We start with an antibody Fv resting against a largely loop-built surface of its target, a bacterial type II toxin-antitoxin mRNA interferase toxin of the RelE/StbE family. The structures and binding effects that follow are all computed rather than measured, and they may be mistaken.

Here is the target: MEIIYTSKFRREYKRLPDKIKSIAEQNEKVFRDNPFNPALDTHKLHGRLKEFWSFSIGYKYRIIFEFANKDTAYFHSTGNHDIYQ

And here is the starting design: VH: QVQLVQSGAEVKKPGASVKVSCKASGYTFTDYKINWMRQAPGQGLEWMGWIHVVAEYTTYADKFQGRVTFTLDTSISTAYMELSRLRSDDTAVYYCARMPAGHGQFYIDKWGQGTLVTVSS VL: DVVMTQSPLSLPVTLGQPASISCRSSQSLLSSLGITRLHWYLQKPGQSPQLLIYLVSNRGWGVPDRFSGSGSGTDFTLKISRVEAEDVGVYYCMQYVHLPPTFGQGTKLEIK

Here is the predicted structure of the unmutated complex.
Amino acid sequence: MEIIYTSKFRREYKRLPDKIKSIAEQNEKVFRDNPFNPALDTHKLHGRLKEFWSFSIGYKYRIIFEFANKDTAYFHSTGNHDIYQ
Amino acid sequence: QVQLVQSGAEVKKPGASVKVSCKASGYTFTDYKINWMRQAPGQGLEWMGWIHVVAEYTTYADKFQGRVTFTLDTSISTAYMELSRLRSDDTAVYYCARMPAGHGQFYIDKWGQGTLVTVSS
Amino acid sequence: DVVMTQSPLSLPVTLGQPASISCRSSQSLLSSLGITRLHWYLQKPGQSPQLLIYLVSNRGWGVPDRFSGSGSGTDFTLKISRVEAEDVGVYYCMQYVHLPPTFGQGTKLEIK
Repeated sequence: MEIIYTSKFRREYKRLPDKIKSIAEQNEKVFRDNPFNPALDTHKLHGRLKEFWSFSIGYKYRIIFEFANKDTAYFHSTGNHDIYQ
Repeated sequence: QVQLVQSGAEVKKPGASVKVSCKASGYTFTDYKINWMRQAPGQGLEWMGWIHVVAEYTTYADKFQGRVTFTLDTSISTAYMELSRLRSDDTAVYYCARMPAGHGQFYIDKWGQGTLVTVSS
Repeated sequence: DVVMTQSPLSLPVTLGQPASISCRSSQSLLSSLGITRLHWYLQKPGQSPQLLIYLVSNRGWGVPDRFSGSGSGTDFTLKISRVEAEDVGVYYCMQYVHLPPTFGQGTKLEIK
């Protein structure tokens, strides 16, 4: 799985706590191998975000992404549950 | 009601392939993942892998990688499992089972009735 | 792979008496999500498996309250407060925390 980071994602990532960044780095490796690994708790979003997916990076923090194709994902946003607003 | 109805029993020779169907009804097919398991006679359960129906993304257990293929026909709410290069130790009952695809707790909540595949010369 | 070890493998029980089944995992089932995906299934004679307990302690739909699950980390227990004739079958624990998901070897419950 290839990952493309948006400018929004990069800004939001920089603001994550260091503990969360560490988990995010580990979970990104898991995501590259299999985006549906149970450890990620990947699921499709609904409502305003129904075109998007999210996976866990520990505690209440998640990454919002979409598939560009079966081998490539765009990482759009990251943070705690407030990113669903 | 919720049902997963599998295709009938099959007898195969070593080296052949088998394709088992799993037709879903009574629920929204795209809200679930389909897991595949098998159970050799008198033995326990073994996970073979899953397919995410919406994403059409497959995960195969390493033991079956290169021999098994999961496919879907969403127009008829049906999942398929094909196992190639059959051996006598592939004799088992094969099960499809559903698991919610949403923000999930990753538990199987409904199983098909099973399909006996017998591999003998 | 995570090995799930059940004890006992054979469990003869008198009707109306309690029963207890142990399930132990070779790795911790605690995840970074704080969720323990440890489940129990019952396979009655001649039937496919059915969900009994999910996420350690939650009863599946329609499962009688005489069934309960508990545990954490590597040690999990299924209890039946009063065994009934319909409880006969093979009980499996299953973990869905680590890939591949794995089952215990099964515990055959019989009425003696």

Binder residues take H: or L: for the heavy or light chain, and target residues have no prefix. Numbering runs sequentially along each chain and follows no antibody scheme.

In CDR-H2, H:W50, H:H52, H:V54, H:A55 and H:Y57 cover the patch around F36 and W53, while H:T59 hydrogen-bonds to N34. From CDR-H3, H:H103 and the backbone of H:G104 hydrogen-bond to D41, and H:F106 lies against P38 and D41. In CDR-L1, L:L33 touches D41, and L:R37 makes a salt bridge to D41 and a hydrogen bond to the P38 backbone. CDR-L3 meets P38 through L:Y96 and L:L99. We compare each variant with the incumbent, the best design so far.

For H:V54T, the predicted affinity comes back about flat. The valine rests on W53, and the similarly shaped threonine keeps that contact while also reaching K44. A hydroxyl seems tolerable here but brings no clear advantage, so we keep valine.

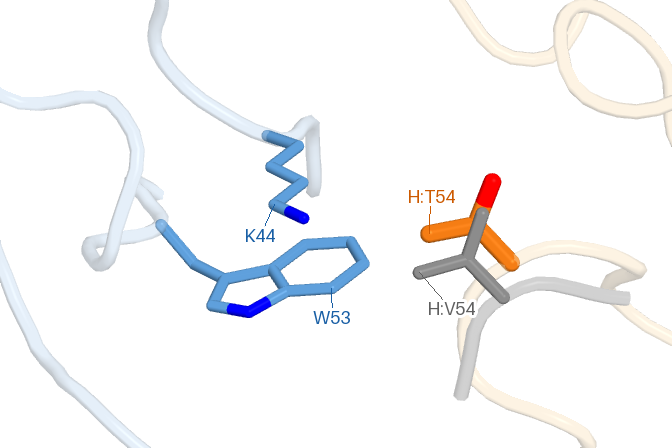
H:V54T beside K44 and W53, with the old side chain gray, the new one orange and target residues blue. Only one of the repeated predictions is pictured each time, with dashes for its possible hydrogen bonds; only those that persist from model to model count as bonds in the text.

Consider H:Y57F/L:Y96F/L:L99W, which is predicted to worsen binding greatly. In the incumbent, H:Y57 lies along N34, P35 and F36, L:Y96 meets P38, and L:L99 meets N37 and P38. The variant cannot be placed reliably on the target. Lost hydroxyls or a crowding tryptophan could be responsible, but we cannot separate them, and the incumbent stays.

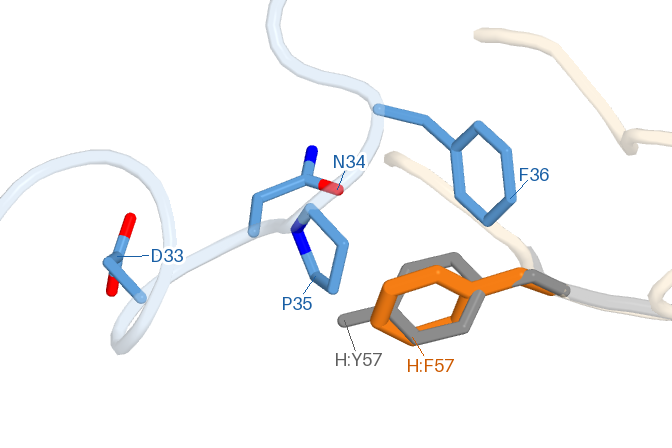
H:Y57F with target residues D33, N34, P35 and F36.

With H:T59H/H:F106V/L:L33T, the modelled binder appears to hold the target far less tightly. These replacements alter the hydrogen-bond partner of N34, remove the ring against P38 and D41, and shorten the leucine beside D41. No dependable pose emerges to tell us which matters most, and none is kept.

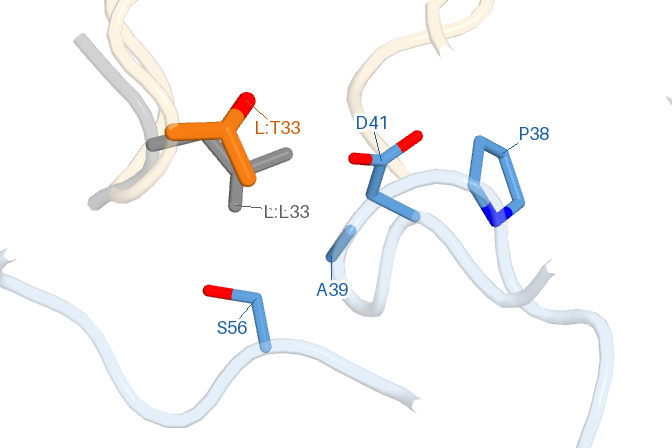
L:L33T with P38, A39, D41 and S56.

Swapping in H:F106Y/L:L33I/L:V97S is expected to give a stronger binder. H:Y106 still lies on P38, but trades the packing against D41 for a hydrogen bond to the T42 backbone. L:I33 touches D41 as leucine does, and L:S97, like valine, only grazes P38 and A39. Tyrosine's added hydroxyl is a plausible source of the gain, though it is not tested alone. All three replacements enter the new incumbent.

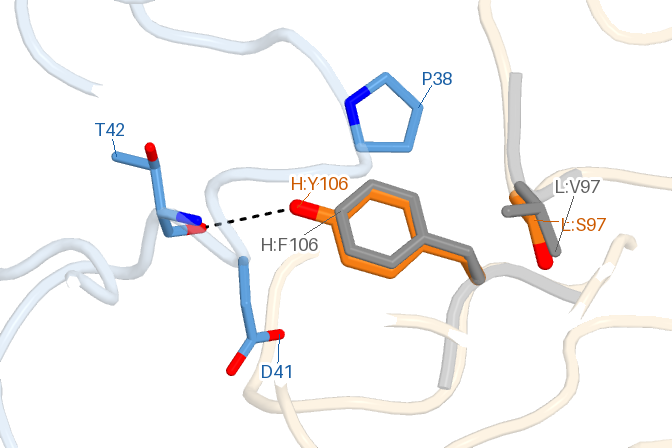
H:F106Y and L:V97S with P38, D41 and T42.

For L:S97T/L:L99P, the affinity prediction is sharply down. The serine hardly engages the target, whereas the leucine sits against N37 and P38. Proline would shorten that reach and constrain the CDR-L3 backbone, but with no trustworthy pose and two replacements at once, that remains a guess. The incumbent holds.

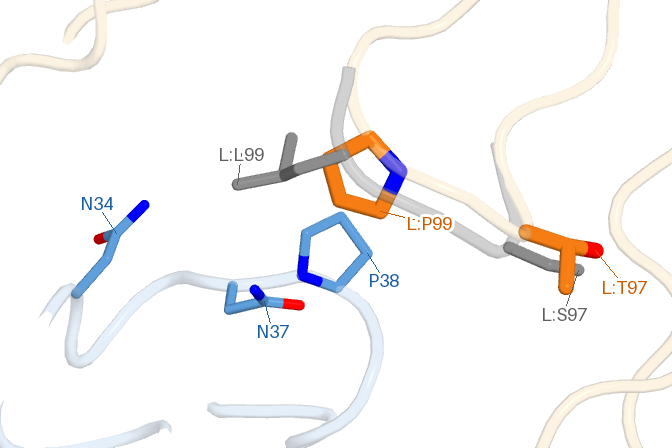
L:S97T and L:L99P with N34, N37 and P38.

Now consider H:H103P/H:Y106R/L:S32E, which is computed to weaken binding severely. In the incumbent, H:H103 contacts D41 and H43, H:Y106 contacts P38 and T42, and L:S32 skims A39, S56, G58 and Y59. The variant's placement is too uncertain to read. Exchanging the ring on P38 for a flexible, charged chain may be costly, though the other replacements could contribute. We set this variant aside.

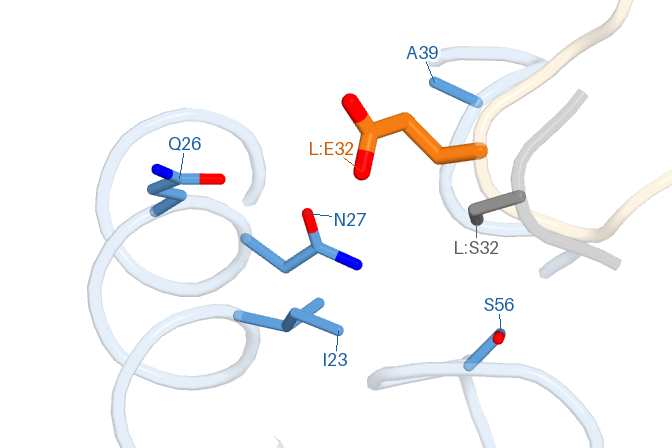
L:S32E, laid onto the incumbent's pose, with I23, Q26, N27, A39 and S56.

With H:H103P/L:S32Q, the binder is predicted to grip the target more tightly. H:P103 gives up histidine's hydrogen bond and packing with D41 but stays against H43. Glutamine, longer than serine, lets L:Q32 hydrogen-bond to N27 on a target helix. That bond may help, as may a stiffer CDR-H3, and we cannot divide the credit. We can infer that this proline alone is unlikely to explain the previous variant's loss. Both replacements carry forward.

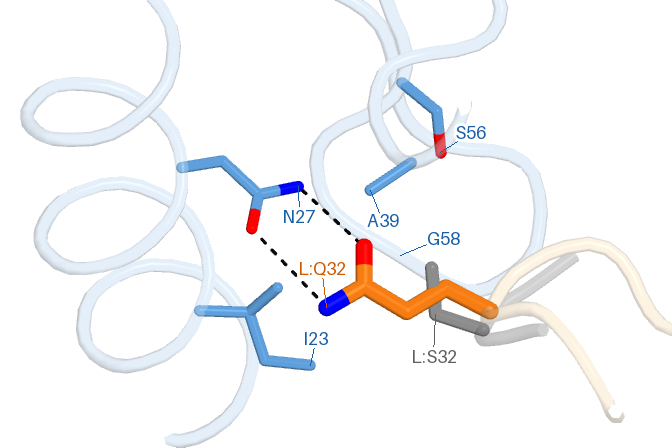
L:S32Q with I23, N27, A39, S56 and G58.

Swapping in L:R37V/L:Y96W is expected to leave a much weaker binder. Valine makes no lasting contact, so arginine's salt bridge to D41 and hydrogen bond to the P38 backbone both disappear. L:W96 still meets P38, and H:Y106 picks up a hydrogen bond to D41. The likeliest cost is depriving the aspartate of its positive partner, although the larger ring may also matter. The incumbent is unchanged.

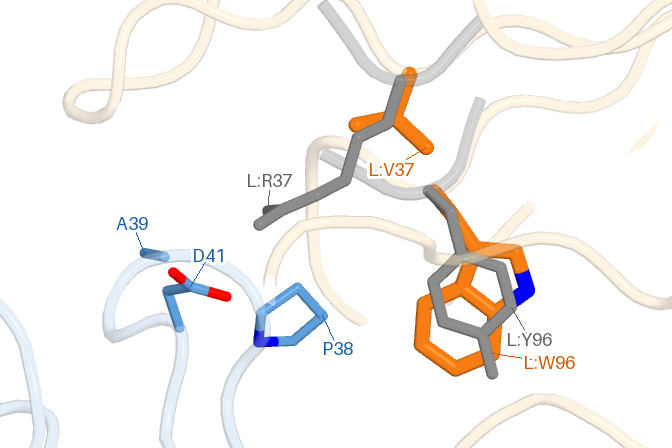
L:R37V and L:Y96W with P38, A39 and D41.

For H:H52Q/L:Y96S, the computed affinity reads roughly level. Glutamine lies against F36 and W53 just as histidine does. Serine only brushes P38, where tyrosine makes real contact, and H:W50 loses touch with F36. These thinner contacts do not explain the unchanged result, which suggests some latitude at both positions. We stay with the incumbent.

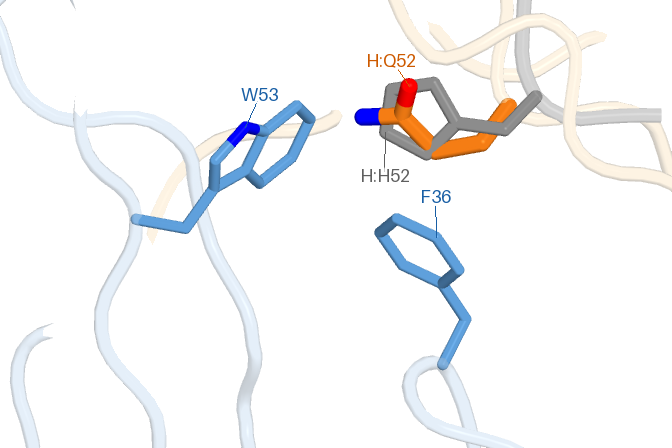
H:H52Q with F36 and W53.

Consider H:Y57D, which on its own is predicted to damage binding badly. Tyrosine spreads its ring over P35 and F36, while the aspartate variant finds no convincing pose. A short, charged side chain is presumably a poor cover for those nonpolar rings, and tyrosine stays.

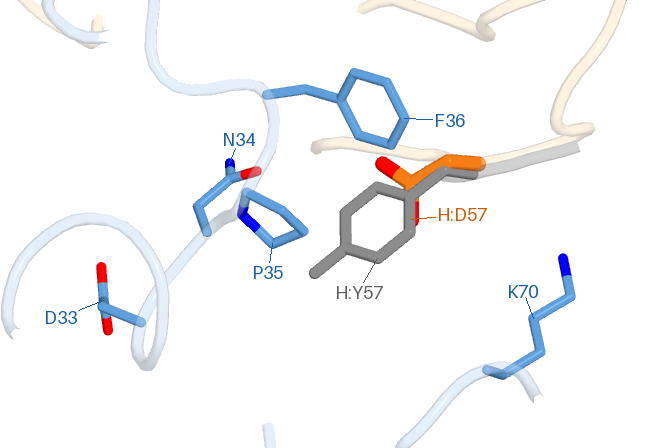
H:Y57D with D33, N34, P35, F36 and K70.

With H:K33F, the modelled binder appears to bind far more tightly. The lysine, in CDR-H1, has no consistent contact with the target, but phenylalanine settles against F36. Elsewhere, H:Y106 gains a hydrogen bond to the F36 backbone. Here a single replacement earns the credit, probably because an aromatic ring suits this hydrophobic patch better than a charged amine. This becomes the incumbent.

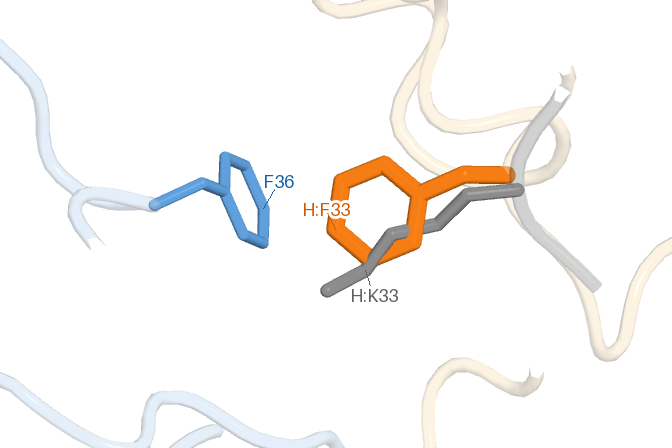
H:K33F with target residue F36.

Swapping in L:G60A is expected to leave an about equally good binder. Neither glycine nor alanine at this CDR-L2 position keeps contact with the target, so the extra methyl group seems to have little to act on. We retain glycine.

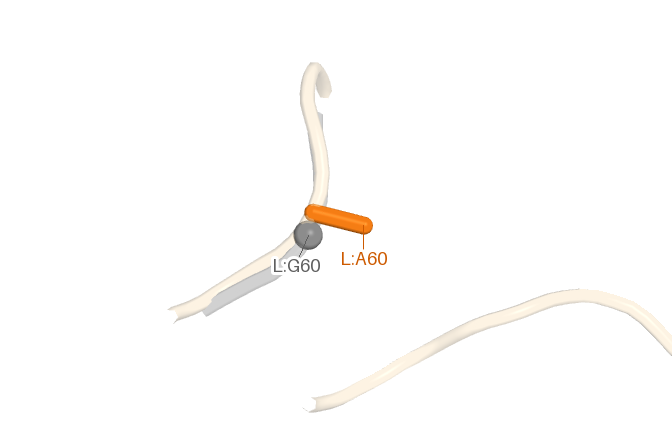
L:G60A, with no target residue near enough to draw.

For H:F33L/H:Y57D/L:R37Q, predicted affinity falls steeply. Leucine loses phenylalanine's contact with F36. H:D57 still touches F36 but lets go of N34 and P35, and neutral L:Q37 keeps none of arginine's interactions with P38 and D41. H:Y106 also loses its bond to the F36 backbone and now leans on D41. The aspartate is already unfavorable alone, and the other losses plausibly add to it. Nothing is carried forward.

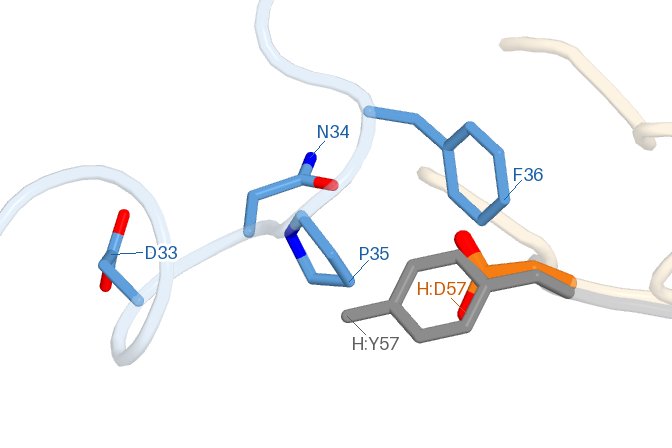
H:Y57D with D33, N34, P35 and F36.

Next consider L:S97N/L:L99Y, which is computed to make binding much worse. Asparagine, like serine, stays at the fringe of P38. Tyrosine, despite its size, merely skims N37 and P38, where leucine fits against both. That suggests shape counts for more than bulk here, though the replacements are not separated. The incumbent stands.

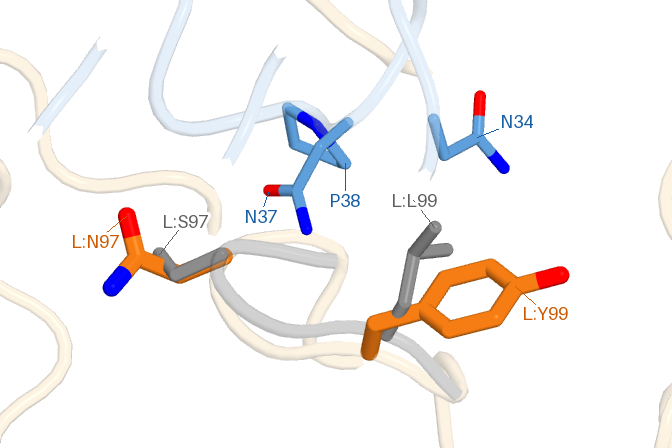
L:S97N and L:L99Y with N34, N37 and P38.

With H:P103H/H:Y106M, the binder is predicted to hold on far more loosely. The restored histidine only grazes D41 and H43, whereas proline rests on H43. Methionine preserves the P38 contact but has no hydroxyl, and the bond to the F36 backbone goes. H:G104 also loses its backbone bond to D41, so the pair may unsettle the way CDR-H3 sits. We keep the incumbent.

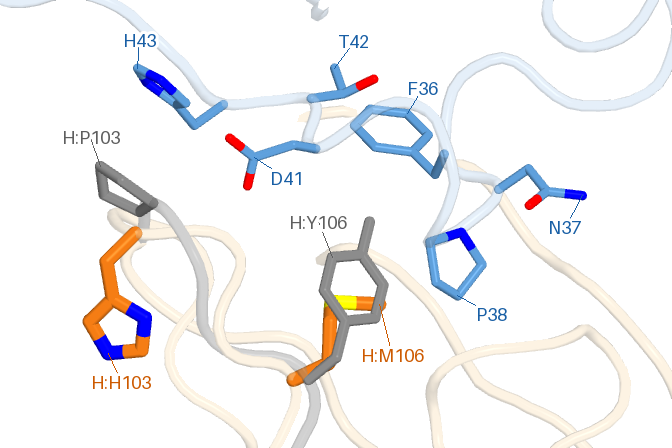
H:P103H and H:Y106M with F36, N37, P38, D41, T42 and H43.

The best design overall therefore carries H:K33F/H:H103P/H:F106Y/L:S32Q/L:L33I/L:V97S. It is predicted to bind far better than the start, and its interface is modelled with confidence.

Here is its sequence: VH: QVQLVQSGAEVKKPGASVKVSCKASGYTFTDYFINWMRQAPGQGLEWMGWIHVVAEYTTYADKFQGRVTFTLDTSISTAYMELSRLRSDDTAVYYCARMPAGPGQYYIDKWGQGTLVTVSS VL: DVVMTQSPLSLPVTLGQPASISCRSSQSLLSQIGITRLHWYLQKPGQSPQLLIYLVSNRGWGVPDRFSGSGSGTDFTLKISRVEAEDVGVYYCMQYSHLPPTFGQGTKLEIK

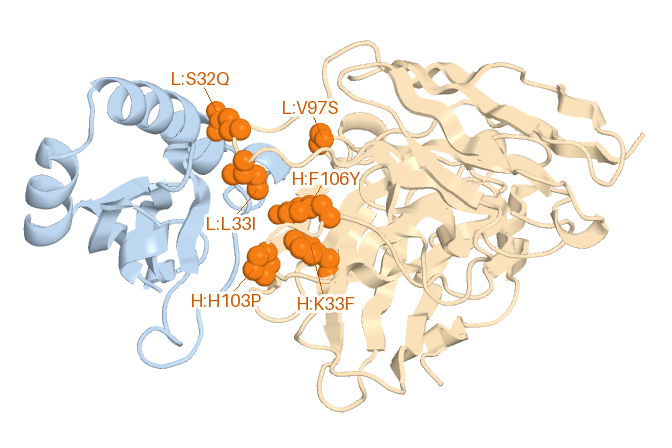
The whole final complex, with the target pale blue, the binder pale orange and side chains that differ from the start as orange spheres.

So what does this target want from a binder? The predictions favor nonpolar cover around F36 and P38, together with polar partners for D41. The clearest evidence comes from single replacements around F36: phenylalanine is strongly preferred to lysine at H:33, and tyrosine to aspartate at H:57. Around P38, the favored design has leucine at L:99 and tyrosine at H:106, which both packs and hydrogen-bonds to the target's backbone. D41 is met by the positive charge of L:R37, the backbone of H:G104 and the side chain of L:I33, while H:P103 rests on H43 and L:Q32 reaches N27. Those preferences come from contacts and grouped replacements, so each is less certain.

The predictions leave some room at H:52, H:54, L:60 and L:96. They argue against putting charged side chains in place of the rings by F36 and, more tentatively, against removing the arginine at L:37, giving up the aromatic ring at H:106, or placing proline or a bulky aromatic at L:99.